# Fitting an antibody to a DUF971 family protein

Let's begin with the surface our antibody covers. The target is a DUF971 family protein from Oxalobacteraceae, and the site is a set of strands and their adjoining loops, with a tryptophan from a helix alongside. It presents acidic side chains, hydrophobic side chains and exposed backbone.

Here is the target: MTPLSIEHDADAAHMIIYWPDALMQRLDTGLLRRSCRCADCASRARAGQVPSSGAGLRLMRIVPVGSYGVQLVFSDGHERGIYPWPYLRGL

And here is the starting antibody Fv: VH: QVQLVQSGAEVKKPGASVKVSCKASGYTSNIYAMHWVRQAPGQGLEWMGRIRVLYGHPKYAPRLQDRVTMTRDTSTSTVYMELSSLRSEDTAVYYCARSVRFPFIETENTYYWGQGTTVTVSS VL: DVVMTQSPLSLPVTLGQPASISCKSSQSVEDSFGYTQLNWFQQRPGQSPRRLIYKVSNKDSGVPDRFSGSGSGTDFTLKISRVEAEDVGVYYCMQQAFGGSTFGQGTRLEIK

Backbone model:
Amino acid sequence: MTPLSIEHDADAAHMIIYWPDALMQRLDTGLLRRSCRCADCASRARAGQVPSSGAGLRLMRIVPVGSYGVQLVFSDGHERGIYPWPYLRGL
Amino acid sequence: QVQLVQSGAEVKKPGASVKVSCKASGYTSNIYAMHWVRQAPGQGLEWMGRIRVLYGHPKYAPRLQDRVTMTRDTSTSTVYMELSSLRSEDTAVYYCARSVRFPFIETENTYYWGQGTTVTVSS
Amino acid sequence: DVVMTQSPLSLPVTLGQPASISCKSSQSVEDSFGYTQLNWFQQRPGQSPRRLIYKVSNKDSGVPDRFSGSGSGTDFTLKISRVEAEDVGVYYCMQQAFGGSTFGQGTRLEIK
Repeated sequence: MTPLSIEHDADAAHMIIYWPDALMQRLDTGLLRRSCRCADCASRARAGQVPSSGAGLRLMRIVPVGSYGVQLVFSDGHERGIYPWPYLRGL
Repeated sequence: QVQLVQSGAEVKKPGASVKVSCKASGYTSNIYAMHWVRQAPGQGLEWMGRIRVLYGHPKYAPRLQDRVTMTRDTSTSTVYMELSSLRSEDTAVYYCARSVRFPFIETENTYYWGQGTTVTVSS
Repeated sequence: DVVMTQSPLSLPVTLGQPASISCKSSQSVEDSFGYTQLNWFQQRPGQSPRRLIYKVSNKDSGVPDRFSGSGSGTDFTLKISRVEAEDVGVYYCMQQAFGGSTFGQGTRLEIK
């Protein structure tokens, strides 16, 4: 299922996904950052590292990845996470 | 063909409320945003807010957020804008306008506009 | 809040001559997808507005080739290469980044 729209205001601490089945989903920026499953984040998790608090963290860019999902770029410079639509919907 | 038909002109006293309707007709879905834009006599356009019709989710201009309410009735394909605590400065033509934006499509559909509704606020 | 400032506010133009309208935003109007959400609207006398240009430079369907949009950052321009009588009206820039919208004050184009 592909979103109809994604909304993110520059000052907002969340992203809103508008789904075709009328679900309006708010996803906190900190939650999104902690939910990154890129290789680096997965490796840190396997080593038992606690995710950063994300204080002051902003979502800088939302980059579509075909019809699959989005790449999220964060203000801490982290940009390697790909978020498939089913994964986002489950958060 | 999408057509937007707005309710008729209103005359109100200061302190009252007004509720303007905008009915979509033709071959429409509920996957769109309905915007409200007003224009005082001789003045420019002012965006008041929009409602995402499928979700019933509004967003309002900060200047008006304490006085404006946008709702929809999906069974009649009608969107409503209510403005409370009316002042003479609220005298304007009020337009509804439909837009469809998709974040992953470079080309956007244009806006479809209603005919406008004149609201006059006088003592 | 994003403020959109147009200049000039009144633009008398000789028929057949070019016209240029400036719009400046108080901050970036680039959305989180990297699109600069700067639009231009035309309102002819006695009519509802219509969109001419979206995302800085993209013309809507049915908009004559004499209209063009350009700009970057916070500075944007609408140009009419050769003004025709039907172009009389008021022109508005509008931003729609981040879920809300803001119009400029409008530029009244008149044939002198």

Numbering runs sequentially along each chain. I label antibody residues heavy or light; all others belong to the target.

At the start, heavy CDR2 forms salt bridges with target Glu7 and Asp9 and covers the stretch from Tyr18 to Met24. Heavy CDR3 lies along Leu4 to Ile6 and reaches Pro64, Val70 and Trp85. Light CDR1 meets Ile6, His8, Arg61 and Ile62, while light CDR3 rests on Asp9 and Ala10.

Every structure and outcome here is computed, by comparing predicted interfaces, and none is measured.

## Mutant 1

We change heavy isoleucine 31 to serine and heavy leucine 54 to arginine. The predicted affinity roughly equals that of the starting design, which we keep.

The small serine nearly loses touch with target Leu4. The arginine reaches Leu4, retains Ala22 and hydrogen bonds to the Pro20 backbone, so loss and gain may cancel.

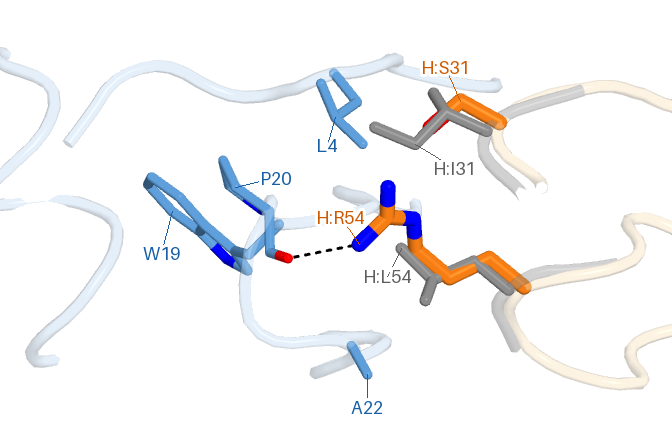
Heavy leucine 54 to arginine and isoleucine 31 to serine, old side chains gray and new ones orange, with target Leu4, Pro20 and Ala22 in blue. Here and below, any dashes link polar atoms that lie close in one sampled model; only those that persist from model to model count as bonds in the text.

## Mutant 2

Now take heavy phenylalanine 104 to methionine, light glutamate 30 to glutamine and light aspartate 31 to glutamine. Modelling suggests poorer binding, so the starting design stays.

The phenylalanine ring sits among target Ile6, Pro64, Val70 and Trp85, whereas methionine reaches only Pro3 and Trp85. Neutralizing light Glu30 removes its salt bridge to Arg61, which light Asp31 only grazes. Either the lost packing or the lost charge could matter.

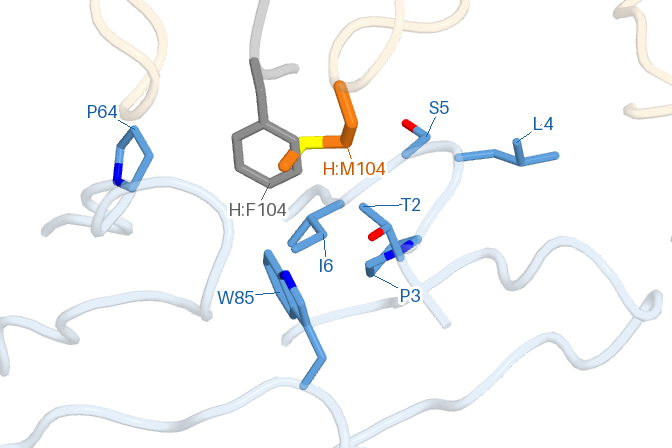
Heavy phenylalanine 104 to methionine, with target Pro3, Ile6, Pro64 and Trp85.

## Mutant 3

Next come heavy leucine 54 to arginine and heavy proline 103 to glutamine. Against the starting design, this pair is predicted to win on binding, and we carry both forward.

Proline rests on target Leu4 and Ser5 but cannot donate a hydrogen bond. Glutamine keeps Ser5 and bonds to the Ile6 backbone. The arginine again finds the Pro20 backbone. Since it also appeared in a tie, I suspect the glutamine, though neither is tested alone.

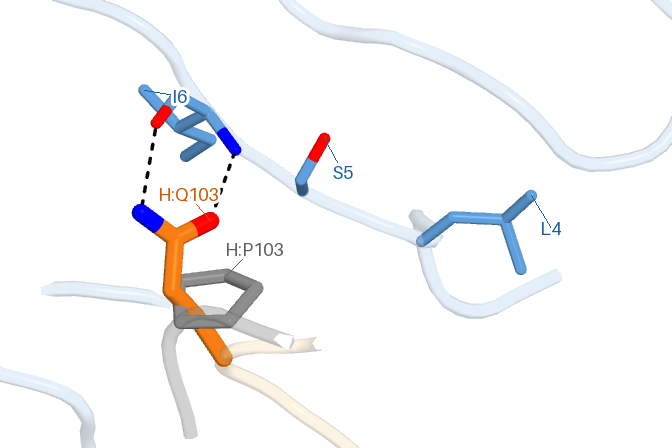
Heavy proline 103 to glutamine, beside target Leu4, Ser5 and Ile6.

## Mutant 4

Here light serine 32 to glutamine, with light alanine 97 to threonine, sharply lowers predicted binding. Mutant 3 remains the best design so far.

Glutamine trades the serine's contacts with target His8 for Glu7 and the Ile6 backbone. Light position 97 makes no stable contact either way. Heavy Lys59 also loses its salt bridge to Asp9, and light Phe33 leaves Ile6, suggesting a disturbance that spreads.

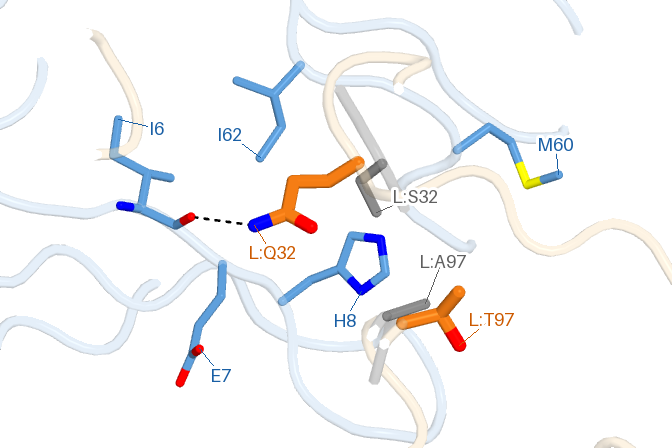
Light serine 32 to glutamine and alanine 97 to threonine, with target Ile6, Glu7, His8 and Ile62.

## Mutant 5

We modify the binder through heavy histidine 57 to tyrosine and light serine 32 to tryptophan, and its predicted affinity falls far below mutant 3.

Locally, both add contact: tyrosine with target Ile16 and Tyr18, tryptophan with Glu7. But heavy Lys59 loses Asp9 and light Phe98 loses Ala10. The extra bulk may be hard to accommodate, although the contacts don't explain so large a drop.

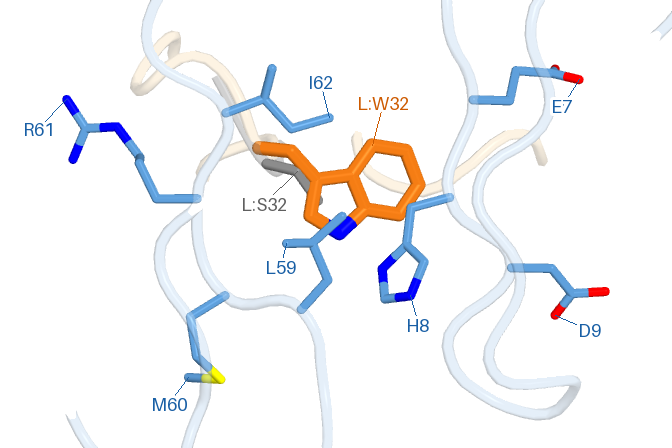
Light serine 32 to tryptophan, near target Glu7, His8 and Ile62.

## Mutant 6

Consider heavy arginine 52 to tyrosine, heavy phenylalanine 104 to valine and light serine 32 to tyrosine. The computed affinity trails that of mutant 3 by a wide margin.

At heavy position 52, the salt bridge to target Glu7 becomes a hydrogen bond. Valine picks up Pro3 but seems too short for Pro64 and Val70. Light Tyr32 keeps the serine's contacts, yet the neighboring contacts with Asp9 and Ala10 go, just as in mutant 5.

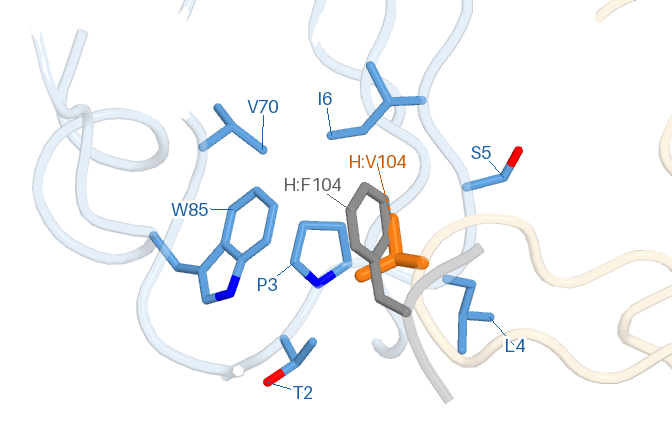
Heavy phenylalanine 104 to valine, with target Pro3, Ile6, Val70 and Trp85.

## Mutant 7

In the heavy chain, we change arginine 52 to leucine, tyrosine 55 to methionine and phenylalanine 102 to valine. The calculation suggests essentially unchanged binding, so mutant 3 stays.

Leucine gives up the salt bridge to target Glu7, methionine loses the bond to the Trp19 backbone, and valine hardly reaches Leu4. However, the antibody shifts. Heavy Arg50 switches from Glu7 to Asp9, and heavy Ile31 and Arg54 settle on Tyr18, which may compensate.

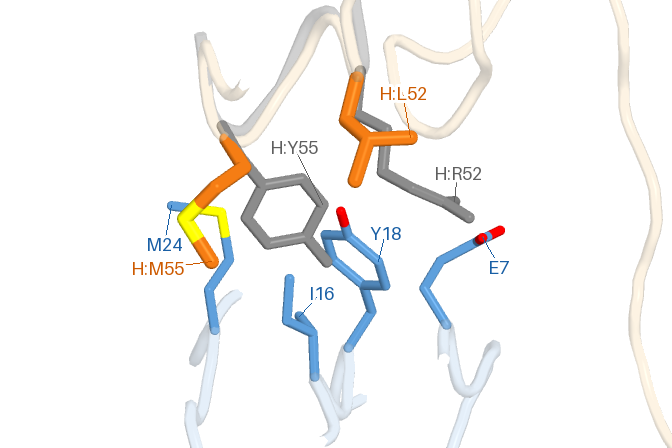
Heavy tyrosine 55 to methionine and arginine 52 to leucine, the old binder overlaid on the new pose, with target Glu7, Ile16, Tyr18 and Met24.

## Mutant 8

Now we pair heavy arginine 52 to leucine with light serine 32 to leucine. Against mutant 3, the prediction is a likely tie, and neither is kept.

Light Leu32 loses the serine's hydrogen bond to target His8 but gains packing against Leu59 and Met60 and a backbone hydrogen bond with Arg61. Meanwhile the salt bridges from heavy positions 52 and 59 disappear. Better packing plausibly offsets lost charge pairing.

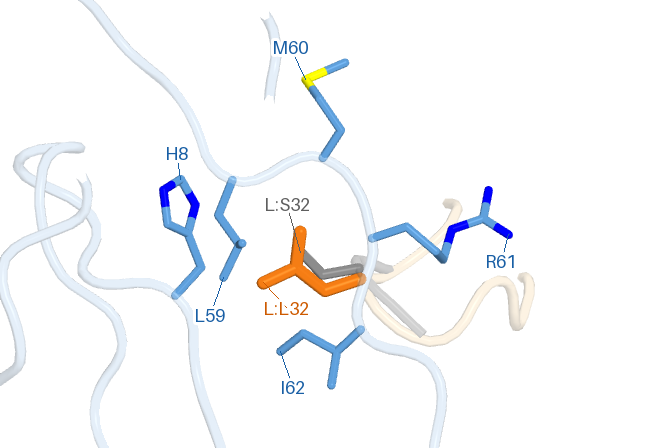
Light serine 32 to leucine, among target His8, Leu59, Met60, Arg61 and Ile62.

## Mutant 9

Here we combine heavy arginine 54 to leucine, heavy arginine 101 to tyrosine and light serine 32 to leucine. This raises predicted binding over mutant 3, and all three enter the best design so far.

Light Leu32 extends the serine's packing to target Leu59, Met60 and Arg61, and this time the salt bridges survive. Heavy position 54 returns to its original leucine, releasing the Pro20 backbone. Heavy position 101 has no lasting contact before or after. The added packing is the likeliest explanation, though indirect effects remain possible.

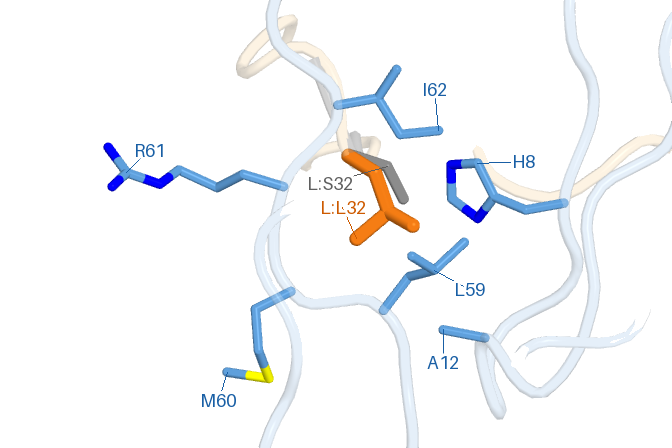
Light serine 32 to leucine, with target His8, Ala12 and Leu59 through Ile62.

## Mutant 10

We alter the heavy chain through arginine 52 to leucine, leucine 54 to arginine and phenylalanine 102 to methionine, and expected affinity falls below mutant 9.

Heavy Leu52 still touches target Tyr18 but cannot replace the arginine's bonds to Ser5 and Glu7. Methionine keeps the Leu4 contact. Heavy Arg54 regains the Pro20 backbone, apparently without making up the difference.

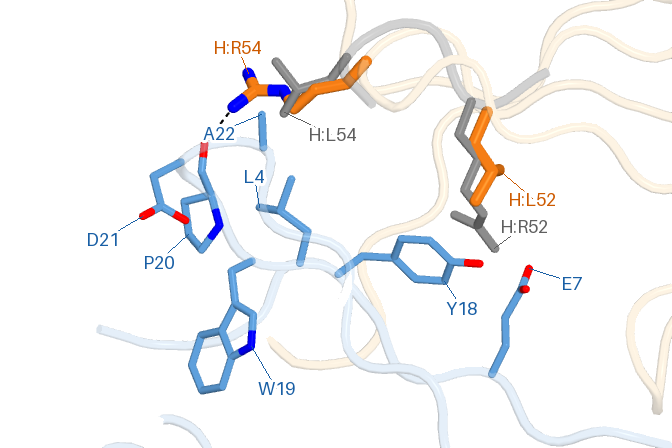
Heavy leucine 54 to arginine and arginine 52 to leucine, with target Glu7, Tyr18, Pro20 and Ala22.

## Mutant 11

The predicted affinity conferred by heavy arginine 52 to alanine and light leucine 32 to methionine trails that of mutant 9.

Alanine abandons target Ser5 and Glu7 and only brushes Tyr18. Methionine preserves much of the leucine's packing but loses Arg61 and the hydrogen bond to His8. Light Phe98 also lifts off His8, Asp9 and Ala10, so both chains may contribute.

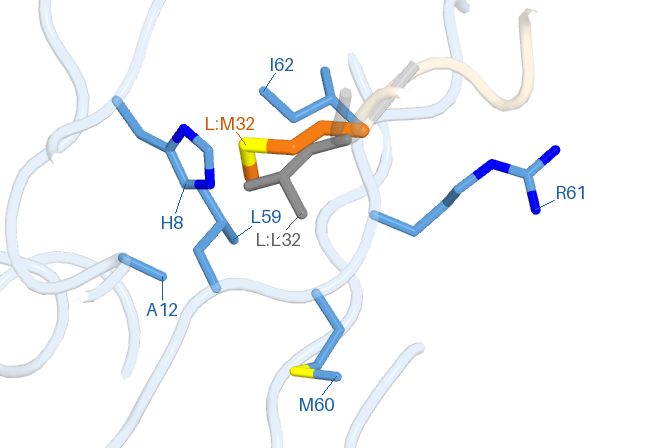
Light leucine 32 to methionine, with target His8 and Leu59 through Ile62.

## Mutant 12

Modelling heavy phenylalanine 102 to methionine with light phenylalanine 98 to glycine suggests poorer binding than mutant 9.

Methionine still lies against target Leu4. Glycine has no side chain to cover His8, Asp9 and Ala10, and light Leu32 loses its His8 hydrogen bond and Arg61 contact. Uncovering that target loop seems the likelier cost.

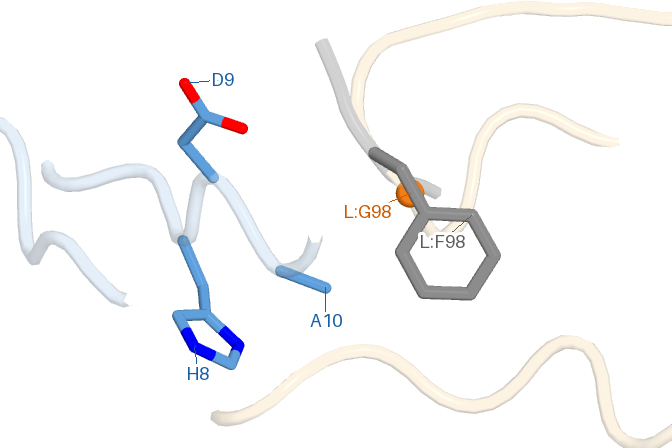
Light phenylalanine 98 to glycine, beside target His8, Asp9 and Ala10.

## Mutant 13

These substitutions are all heavy: arginine 52 to leucine, phenylalanine 102 to tyrosine and glutamine 103 to leucine. Against the best design so far, they are predicted to lose badly on binding.

The arginine's bonds to target Ser5 and Glu7 go, while tyrosine keeps Leu4. Heavy Leu103 packs where glutamine does, but its side chain cannot hydrogen bond to the Ile6 backbone. Next door, heavy Phe104 loses Pro3, Ser5 and Ile6, so that bond may help seat the loop.

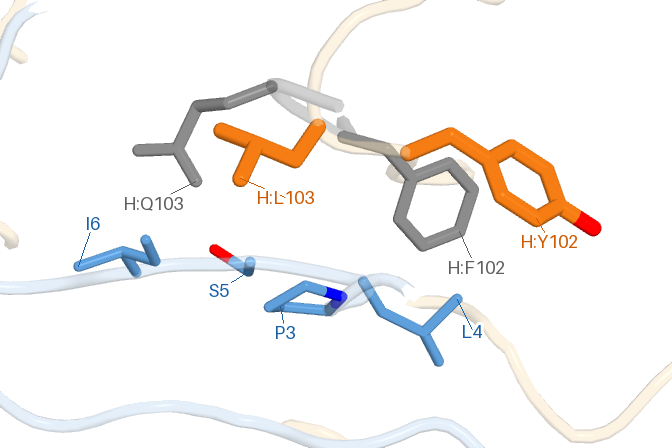
Heavy glutamine 103 to leucine and phenylalanine 102 to tyrosine, along target Pro3 through Ile6.

## Mutant 14

Here light leucine 32 to tyrosine, with light phenylalanine 33 to methionine, lowers computed binding relative to mutant 9.

Tyrosine holds target His8 and the backbone pairing with Ile62, but loses the leucine's packing from Leu59 through Ile62. Methionine lets go of Ile6. A flat ring probably suits light position 32 less well than a compact, branched side chain.

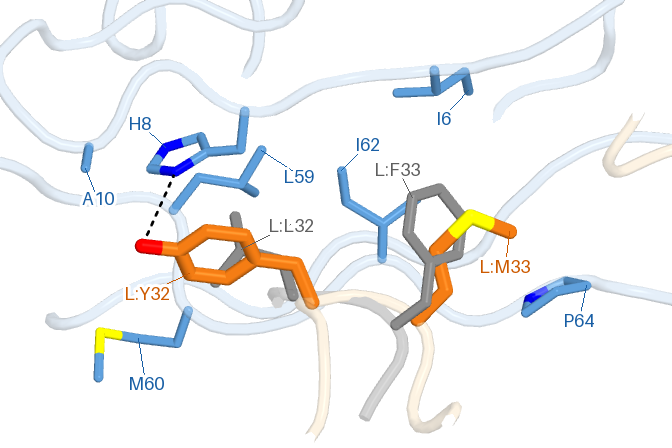
Light leucine 32 to tyrosine and phenylalanine 33 to methionine, with target Ile6, His8, Ile62 and Pro64.

## Mutant 15

The binder now changes through heavy arginine 52 to leucine and light phenylalanine 98 to glycine, and its modelled affinity falls. Mutant 9 stays.

Leucine keeps only target Tyr18, losing Ser5 and Glu7, while glycine gives up His8 through Ala10. Neighboring parts of one target segment lose their partners, and we cannot divide the cost between them.

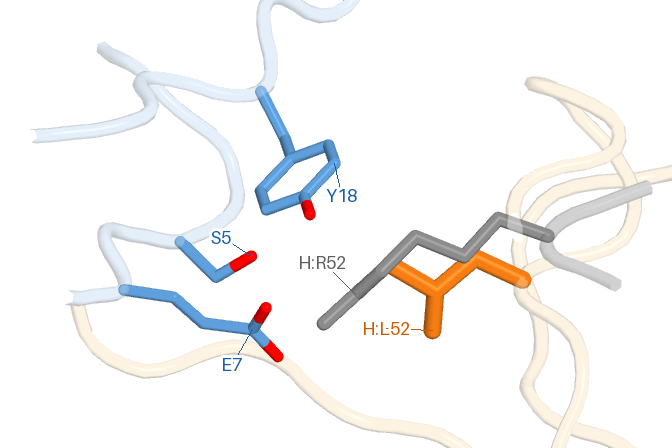
Heavy arginine 52 to leucine, facing target Ser5, Glu7 and Tyr18.

## Mutant 16

Take heavy phenylalanine 102 to histidine, light leucine 32 to isoleucine and light phenylalanine 98 to asparagine. The predicted affinity about equals that of mutant 9, which we retain.

Histidine keeps target Leu4, and isoleucine keeps most of the leucine's packing, apart from Leu59. Asparagine merely grazes His8. The contacts don't explain why that loss is tolerated, but it shows that a ring at light position 98 can be dispensable.

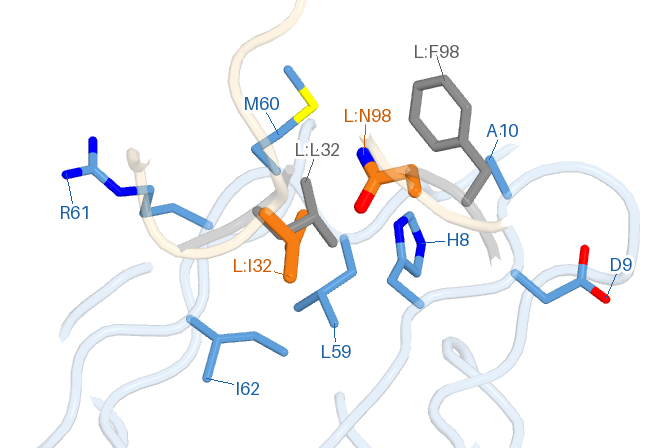
Light leucine 32 to isoleucine and phenylalanine 98 to asparagine, with target His8 through Ala10 and Leu59 through Ile62.

## Mutant 17

For heavy arginine 52 to leucine with heavy phenylalanine 102 to tyrosine, the calculation suggests poorer binding than mutant 9.

Tyrosine maintains contact with target Leu4, while leucine again forfeits Ser5 and Glu7. Now recall mutant 13, which differs only in having leucine at heavy position 103. Its larger drop is our cleanest evidence for the glutamine.

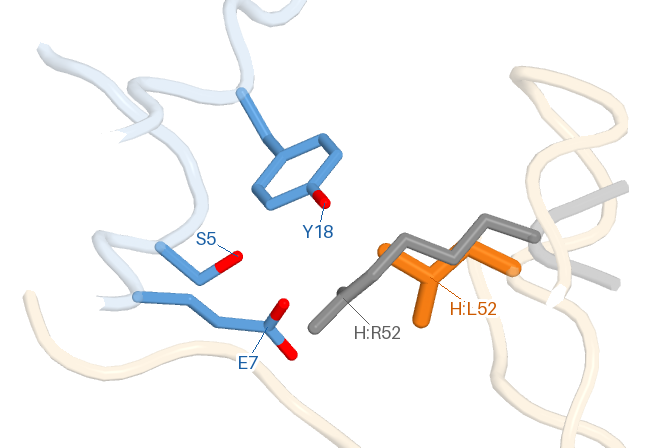
Heavy arginine 52 to leucine, with target Ser5, Glu7 and Tyr18.

## Mutant 18

We turn to heavy arginine 52 to glutamate and heavy tyrosine 55 to histidine. Against the best design so far, the pair is expected to lose on binding.

Glutamate puts a negative charge beside target Glu7, presumably turning attraction into repulsion. Histidine retains much of the tyrosine's footprint but loses the bond to the Tyr18 backbone and the packing against Trp19.

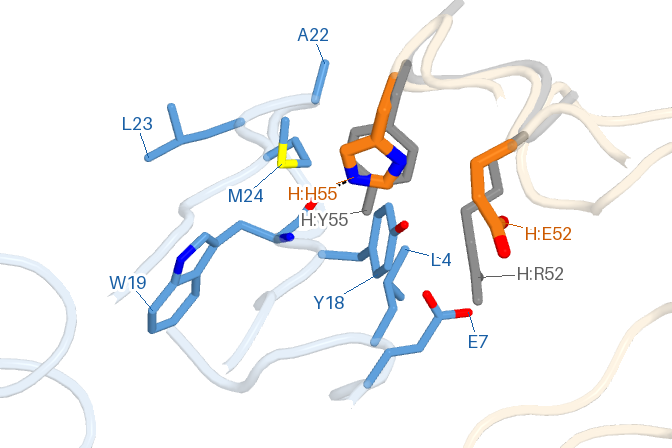
Heavy tyrosine 55 to histidine and arginine 52 to glutamate, with target Glu7, Tyr18, Trp19 and Met24.

## What this target wants

The overall best is mutant 9, with a confidently modelled interface and far better predicted binding than the start. It carries heavy proline 103 to glutamine, heavy arginine 101 to tyrosine and light serine 32 to leucine.

Here is its sequence: VH: QVQLVQSGAEVKKPGASVKVSCKASGYTSNIYAMHWVRQAPGQGLEWMGRIRVLYGHPKYAPRLQDRVTMTRDTSTSTVYMELSSLRSEDTAVYYCARSVYFQFIETENTYYWGQGTTVTVSS VL: DVVMTQSPLSLPVTLGQPASISCKSSQSVEDLFGYTQLNWFQQRPGQSPRRLIYKVSNKDSGVPDRFSGSGSGTDFTLKISRVEAEDVGVYYCMQQAFGGSTFGQGTRLEIK

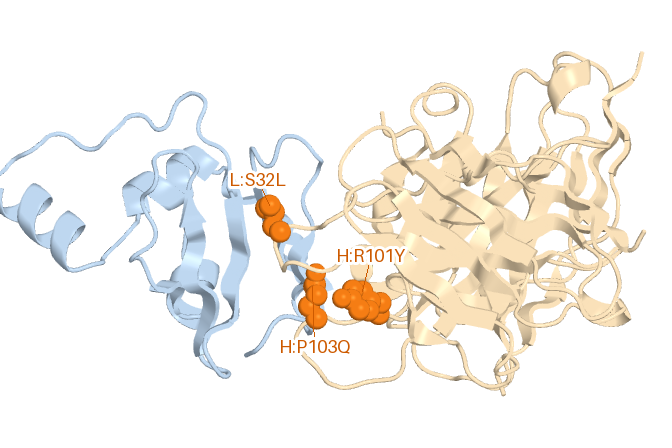
The whole final complex, target pale blue and binder pale orange, with side chains that differ from the start as orange spheres.

The predictions favor a side chain at heavy position 103 that hydrogen bonds to the target's Ile6 backbone, as glutamine does. Beside it, they favor the large ring of heavy Phe104 against Pro64, Val70 and Trp85. At light position 32, they favor a branched hydrophobic residue, leucine or perhaps isoleucine, between His8 and the stretch from Leu59 to Ile62.

Around target Glu7, the preference is for positive charge, supplied by heavy Arg50 and Arg52. Mutants replacing the latter at best tie, and then with new contacts elsewhere. Heavy Tyr55, light Phe33 and light Phe98 add aromatic packing, while heavy position 102 reaches Leu4 with several different side chains.

Because the substitutions come in groups, these preferences are inferences. With that caution, the predictions favor avoiding an acid facing Glu7, a smaller side chain at heavy position 104, leucine at heavy position 103, glycine at light position 98, and glutamine or bulky rings at light position 32.